The target is competence protein ComG from Bacillaceae: MMSVLFSAFLLHQIENYRLEKLFYHESDQQLELEVMMKYTWDTIHEELKEEKHVLTADIVFPTGNALVTTRDLGPEVEIIIVCSTQKGREYKATILYDKENYKVRAWYETI

The starting binder is a nanobody: EVQLVESGGGVVQPGGSLRLSCVASRIISSIHFMAWYRQTPGNQRDWLATITLSGNRNYADSVKGRFTVSRDNAKNTVYLQMNSLRPEDTALYYCRDVIYDYWGQGTLVTVSS

Predicted structure:
Amino acid sequence: MMSVLFSAFLLHQIENYRLEKLFYHESDQQLELEVMMKYTWDTIHEELKEEKHVLTADIVFPTGNALVTTRDLGPEVEIIIVCSTQKGREYKATILYDKENYKVRAWYETI
Amino acid sequence: EVQLVESGGGVVQPGGSLRLSCVASRIISSIHFMAWYRQTPGNQRDWLATITLSGNRNYADSVKGRFTVSRDNAKNTVYLQMNSLRPEDTALYYCRDVIYDYWGQGTLVTVSS
Repeated sequence: MMSVLFSAFLLHQIENYRLEKLFYHESDQQLELEVMMKYTWDTIHEELKEEKHVLTADIVFPTGNALVTTRDLGPEVEIIIVCSTQKGREYKATILYDKENYKVRAWYETI
Repeated sequence: EVQLVESGGGVVQPGGSLRLSCVASRIISSIHFMAWYRQTPGNQRDWLATITLSGNRNYADSVKGRFTVSRDNAKNTVYLQMNSLRPEDTALYYCRDVIYDYWGQGTLVTVSS
């Protein structure tokens, strides 16, 4: 009785550890993608505030890449940022930026 | 409108090689961020390889060392060189424009003896 309960407790603890490790690994990649996105957007946003022309760019990170593309829509510019890890995980944002008011009008994300 | 057309699929024996091509229409210039996927019946599409604007290349572990992605900007074409093919590589192969989420119709690769 006591031996069986003790063994079941140990097996449960081992399984919880495995589940926590898997979750932490996936969260690390997500955190890397969020850091790349924030850095990339902060850089692009400062260039937009300075009224610089933002061109297609490929920003290399130790953790992956961020590709930036823009399309001029007249009063707005569309900015697409795709961050990826070296294992093929992606984080994509589409930003509509109001050039006259220096404001983000819309921000759409795709997993 | 962007159209992606894959070609180069076929039947090959194990250990053989094939070269797939993906031609993007001239209406857009965007082969800036392109990827290859494959799909077997009843499964989701599996990512295989990516090539970026700067030419950085990434591969899934299952194909690393056997598959090579490359690009010819003058022809607006992306390639997938597949070497040391195995029966488990049998699938429908797709290219994708990662920025705009355009997909081709796919090209079938069959590896069998």

The site lies mostly on target strands, where hydrophobic Leu67, Ile80 and Val82 accompany charged Asp58, Glu90 and Lys92. Numbering runs sequentially along each chain, without an antibody scheme. All structures and outcomes here come from computation, not experiment. Each trial is compared with the reference, the best design so far.

Problem: Is Ile99Gln in the binder's CDR3 a neutral change as far as binding goes?

Solution: No, it is predicted to be detrimental. Ile99 rests against target Leu67 and Ile80 and makes a backbone hydrogen bond to Lys92. The variant cannot be placed reliably, but a polar amide plausibly suits that greasy patch poorly.

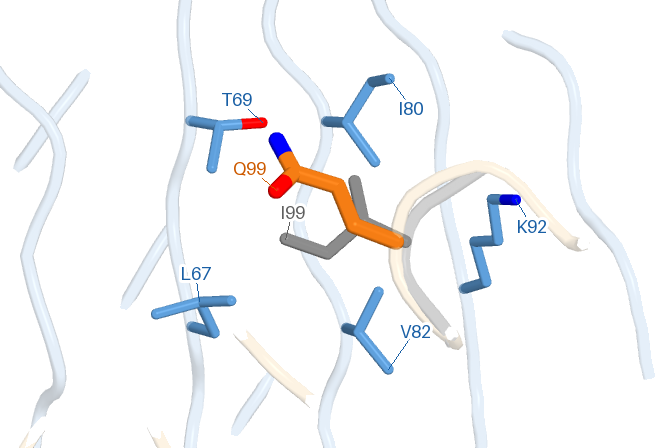
Ile99Gln overlaid on the reference pose near target Leu67, Ile80 and Lys92, with the old side chain gray, the new orange and target residues blue. Each close-up shows one of several predicted models, with close polar atoms joined by dashes; the text counts only contacts that most of the models share.

Problem: Does Leu53Asn in CDR2 raise, lower or preserve binding?

Solution: It lowers predicted binding. Leu53 lies against target Asp58 and Leu67. Asparagine is similar in size but polar, so it may sacrifice hydrophobic contact, although its own contacts are uncertain.

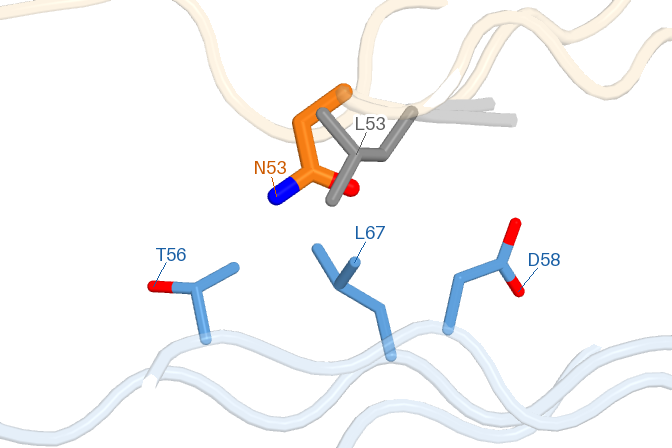
Leu53Asn beside target Thr56, Asp58 and Leu67.

Problem: Does Asn56Lys in CDR2 give the target a stronger partner than the reference?

Solution: No, a weaker one is predicted. Asn56 only grazes target Val60 and Asn65. No dependable arrangement emerges with lysine, whose long, charged side chain may be awkward beside nonpolar Val60.

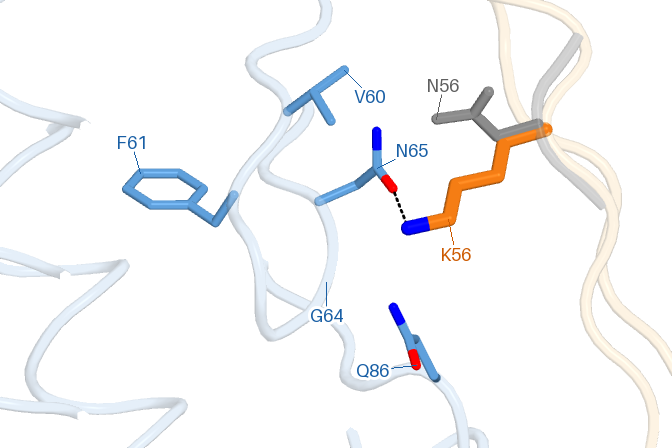
Asn56Lys near target Val60, Asn65 and Gln86.

Problem: Would Thr52Asp in CDR2 with Arg96Lys in CDR3 compromise the binder's hold?

Solution: Yes, the hold is expected to loosen. Thr52 hydrogen-bonds to target Asp58 and touches Asn65, while binder Arg96 forms a salt bridge with target Glu90. Aspartate could repel Asp58, and lysine could reach Glu90 less well, but the variant's placement is unclear and neither substitution is tested alone.

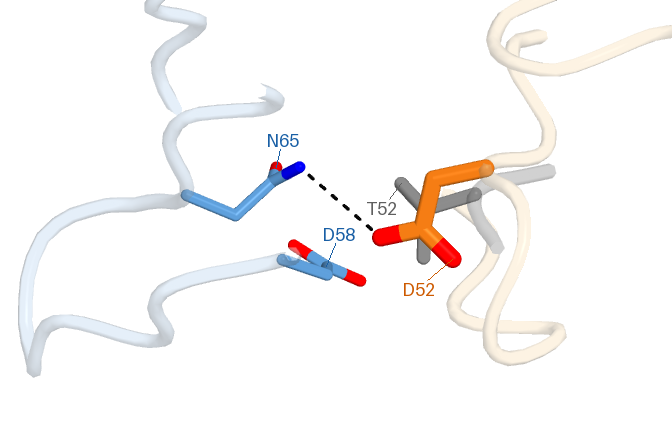
Thr52Asp beside target Asp58 and Asn65.

Problem: Would Ile99Val make a stronger or a weaker candidate?

Solution: Stronger, by prediction, and it becomes the reference. Valine keeps the contact with target Ile80 and the backbone bond to Lys92, trading Leu67 for Thr69. Binder Val98 gains a backbone hydrogen bond to Lys92, though binder Arg96 now approaches that like charge. A smaller, still hydrophobic side chain may let CDR3 settle better against the strand.

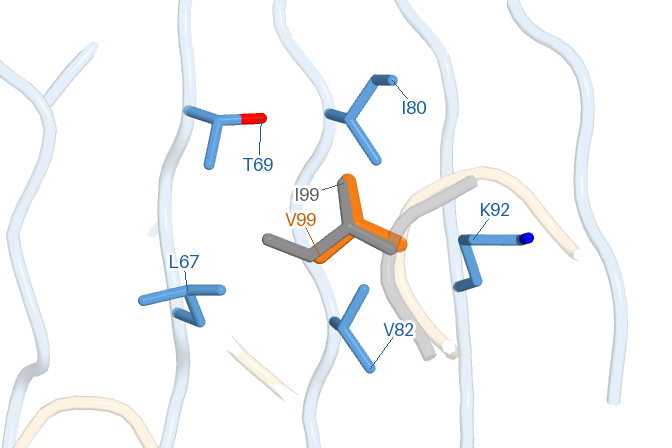
Ile99Val among target Leu67, Thr69, Ile80 and Lys92.

Problem: Up, down or flat: how does Val99Trp affect binding?

Solution: Far down, in the prediction. Val99 fits against target Thr69 and Ile80, beside its backbone bond to Lys92. The variant finds no convincing fit, suggesting that this position has too little room for an indole ring.

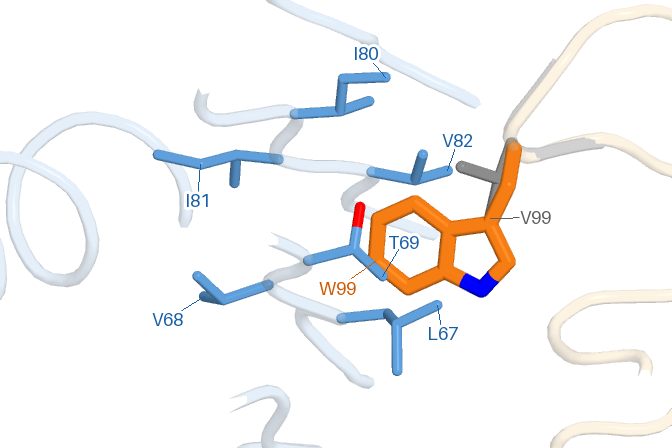
Val99Trp overlaid on the reference pose near target Leu67, Thr69 and Ile80.

Problem: Is Asn56Val neutral for binding?

Solution: No, it is computed to be beneficial, and is carried forward. Asparagine brushes target Asn65, whereas valine brushes Val60. Such faint contacts explain little, though a preference for a small nonpolar residue would also fit the lysine result.

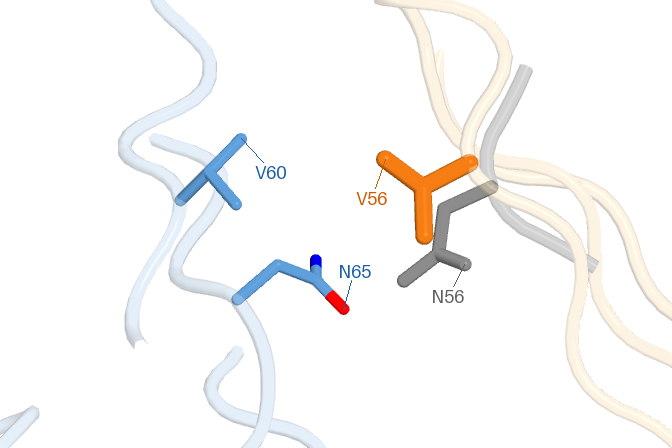
Asn56Val near target Val60 and Asn65.

Problem: Does His32Leu in CDR1 raise, lower or preserve binding?

Solution: It raises modelled binding and joins the reference. Histidine contacts target Thr56 and Thr69; leucine contacts Leu67 and Thr69, while binder Val99 loses touch with Thr69. Pairing two leucines probably buries the hydrophobic surface better than the polar ring does.

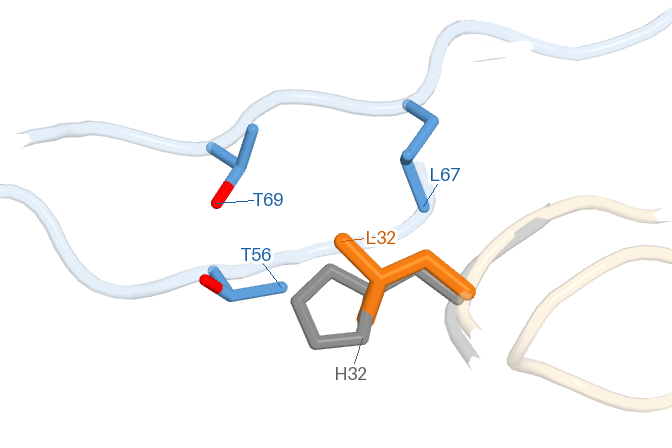
His32Leu beside target Thr56, Leu67 and Thr69.

Problem: Do Met34Val, Ser54Gly and Tyr100Arg together give the target a stronger partner?

Solution: No, a far weaker one is predicted. Met34 in CDR1 has no steady target contact, Ser54 in CDR2 hydrogen-bonds to target Asp58 through backbone and side chain, and Tyr100 in CDR3 leans on target Ile80. Losing the serine hydroxyl or the aromatic ring could matter, but with three changes and no trustworthy pose, the cause stays open.

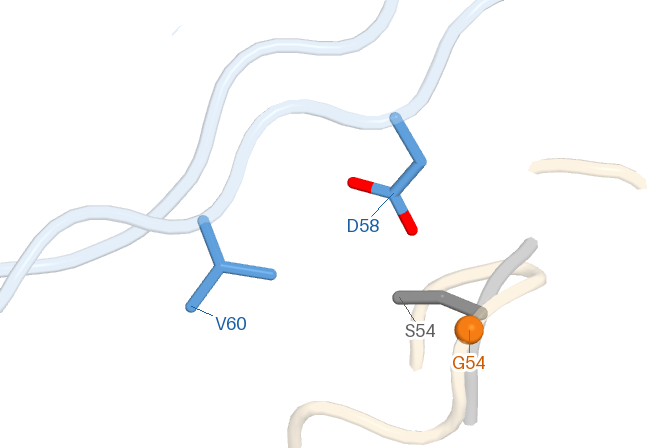
Ser54Gly near target Asp58 and Val60.

Problem: Would Val98Met with Tyr100Arg, both in CDR3, compromise the hold?

Solution: Yes, severely, according to the prediction. Val98 only skims target Val82, Glu90 and Lys92, while binder Tyr100 covers target Ile80. The new contacts are unresolved; methionine might crowd its neighbours, or arginine might be a poor partner for Ile80.

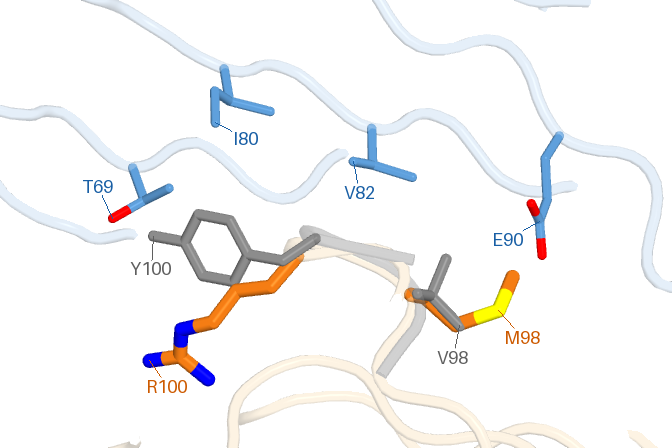
Val98Met and Tyr100Arg overlaid on the reference pose near target Ile80, Val82 and Glu90.

Problem: Would Ser30Thr, Val98Met and Tyr100Arg make a stronger or a weaker candidate?

Solution: Much weaker, as modelled, again without a settled binding position. Ser30 in CDR1 has no lasting contact with the target, and its extra methyl group does not appear to offset the CDR3 changes near target Ile80 and Val82.

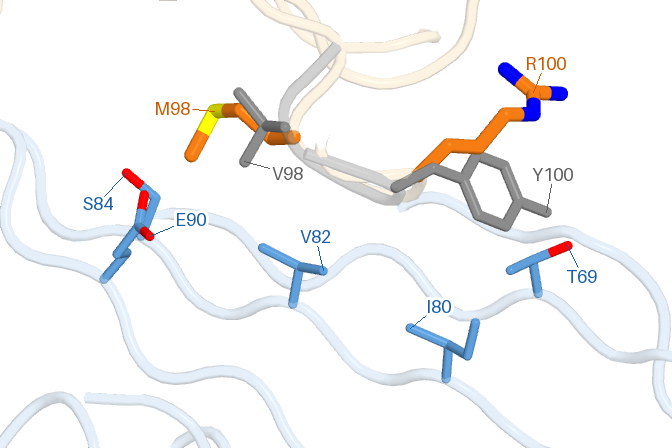
Val98Met and Tyr100Arg near target Ile80, Val82, Ser84 and Glu90.

Problem: Up, down or flat: how does Tyr100Arg alone affect binding?

Solution: Predicted binding goes far down. This substitution is enough to account for the previous three losses, without telling us what its companions do. The variant has no reliable pose, but tyrosine's ring probably offers target Ile80 a broad surface that flexible, charged arginine cannot replace.

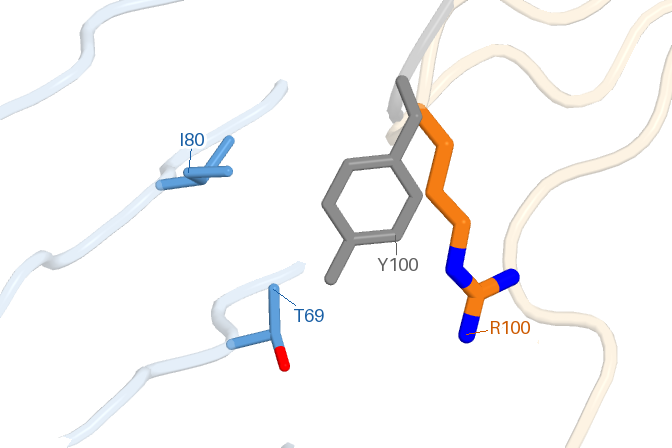
Tyr100Arg overlaid on the reference pose near target Thr69 and Ile80.

Problem: Is Ile28Asp in CDR1 with Thr52Ser in CDR2 a neutral change?

Solution: No, the pair is predicted to help, and both are kept. Position 28 has no steady target contact before or after. Serine preserves threonine's hydrogen bond to target Asp58, binder Leu53 gains a backbone bond to that aspartate, and binder Val56 now presses against target Val60. Removing a methyl group may let CDR2 sit closer, though neither substitution can claim the credit alone.

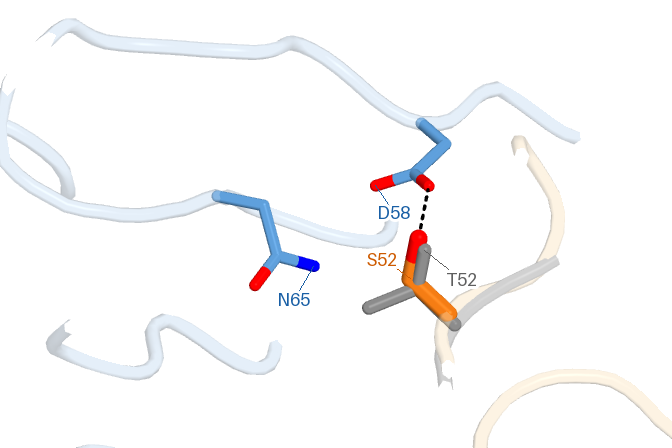
Thr52Ser beside target Asp58 and Asn65.

Problem: Do Leu53His, Val98Tyr and Val99Leu together raise, lower or preserve binding?

Solution: They lower computed binding sharply. In the reference, Leu53 engages target Asp58 and Leu67, Val98 makes only light contacts, and Val99 meets target Leu67, Ile80 and Lys92. Added polarity in CDR2 or added bulk in CDR3 could be responsible, but the variant's geometry is too uncertain to say.

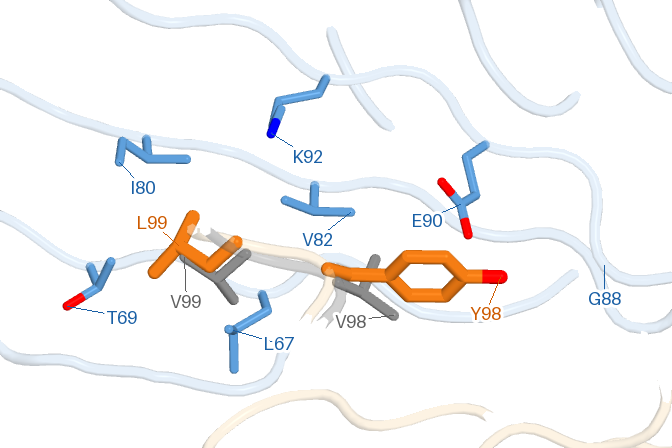
Val99Leu and Val98Tyr overlaid on the reference pose near target Leu67, Ile80, Val82 and Glu90.

Problem: Do Leu53Ile, Ser54Gly and Asn58Phe, all in CDR2, give the target a stronger partner?

Solution: No, a much weaker one is expected. Leu53 and Ser54 both hydrogen-bond to target Asp58, and binder Asn58 sits against target Gln86. A bulky phenyl ring may suit that polar loop residue poorly, but no credible pose separates the three effects.

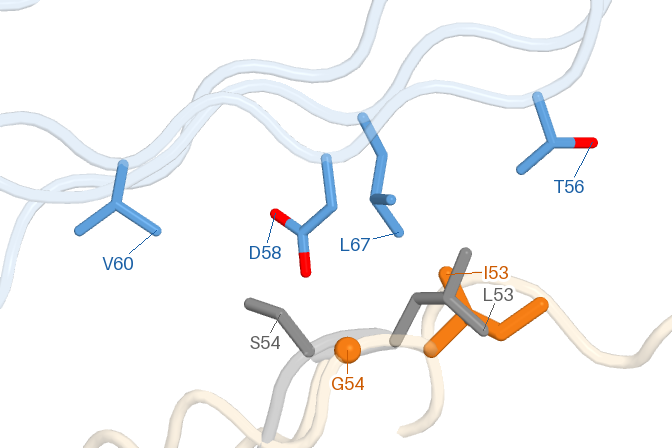
Leu53Ile and Ser54Gly near target Thr56, Asp58 and Leu67.

Problem: Would Leu53Ile, Ser54Gly and Val98Met compromise the hold?

Solution: Unlikely; the hold is predicted to tighten, and all three are kept. Ile53 only grazes target Thr56, Asp58 and Leu67, and Gly54 retains just the backbone bond to Asp58. Binder Val56 shifts from target Val60 to Asn65. Met98 lies against target Val82 and Glu90, which valine hardly reaches, so its length may compensate for the lighter CDR2 contacts. The contrast with the previous trial could reflect gaining Met98, keeping Asn58, or both.

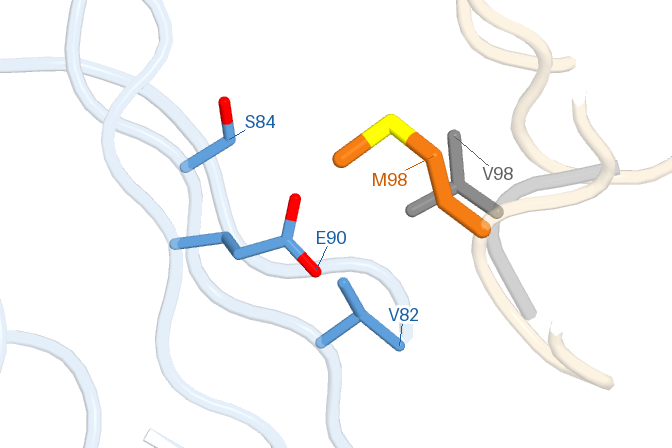
Val98Met beside target Val82, Ser84 and Glu90.

The best design carries Ile28Asp, His32Leu, Thr52Ser, Leu53Ile, Ser54Gly, Asn56Val, Val98Met and Ile99Val. Its interface is confidently modelled, and it is predicted to bind far better than the start.

Its sequence is: EVQLVESGGGVVQPGGSLRLSCVASRIDSSILFMAWYRQTPGNQRDWLATISIGGVRNYADSVKGRFTVSRDNAKNTVYLQMNSLRPEDTALYYCRDMVYDYWGQGTLVTVSS

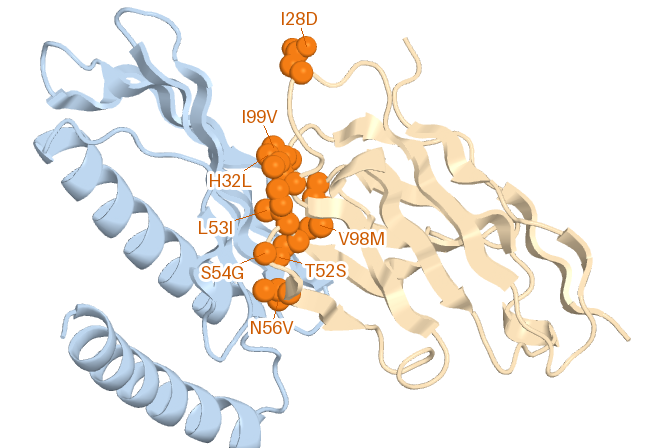
The final complex, with the target pale blue, the binder pale orange and side chains that differ from the start as orange spheres.

What, then, does this target want? The predictions favor hydrophobic cover for target Leu67, Ile80 and Val82, supplied by binder Leu32, aromatic Phe33 and Tyr100, flexible Met98 and compact Val99. Around that patch they favor polar partners: binder Ser52 and the backbone at 54 hydrogen-bond to target Asp58, binder Arg96 pairs with target Glu90, and binder Asp101 and the backbone at 99 engage target Lys92. A small nonpolar residue suits binder position 56, while Trp47 and Asn58 meet the target's Gln86 to Gly88 stretch.

On the binder, the predictions disfavor glutamine or tryptophan at 99, arginine at 100, asparagine at 53 and lysine at 56. Aspartate at 52, lysine at 96 and new rings at 53, 58 or 98 also deserve caution, though the evidence against them comes only from combined substitutions.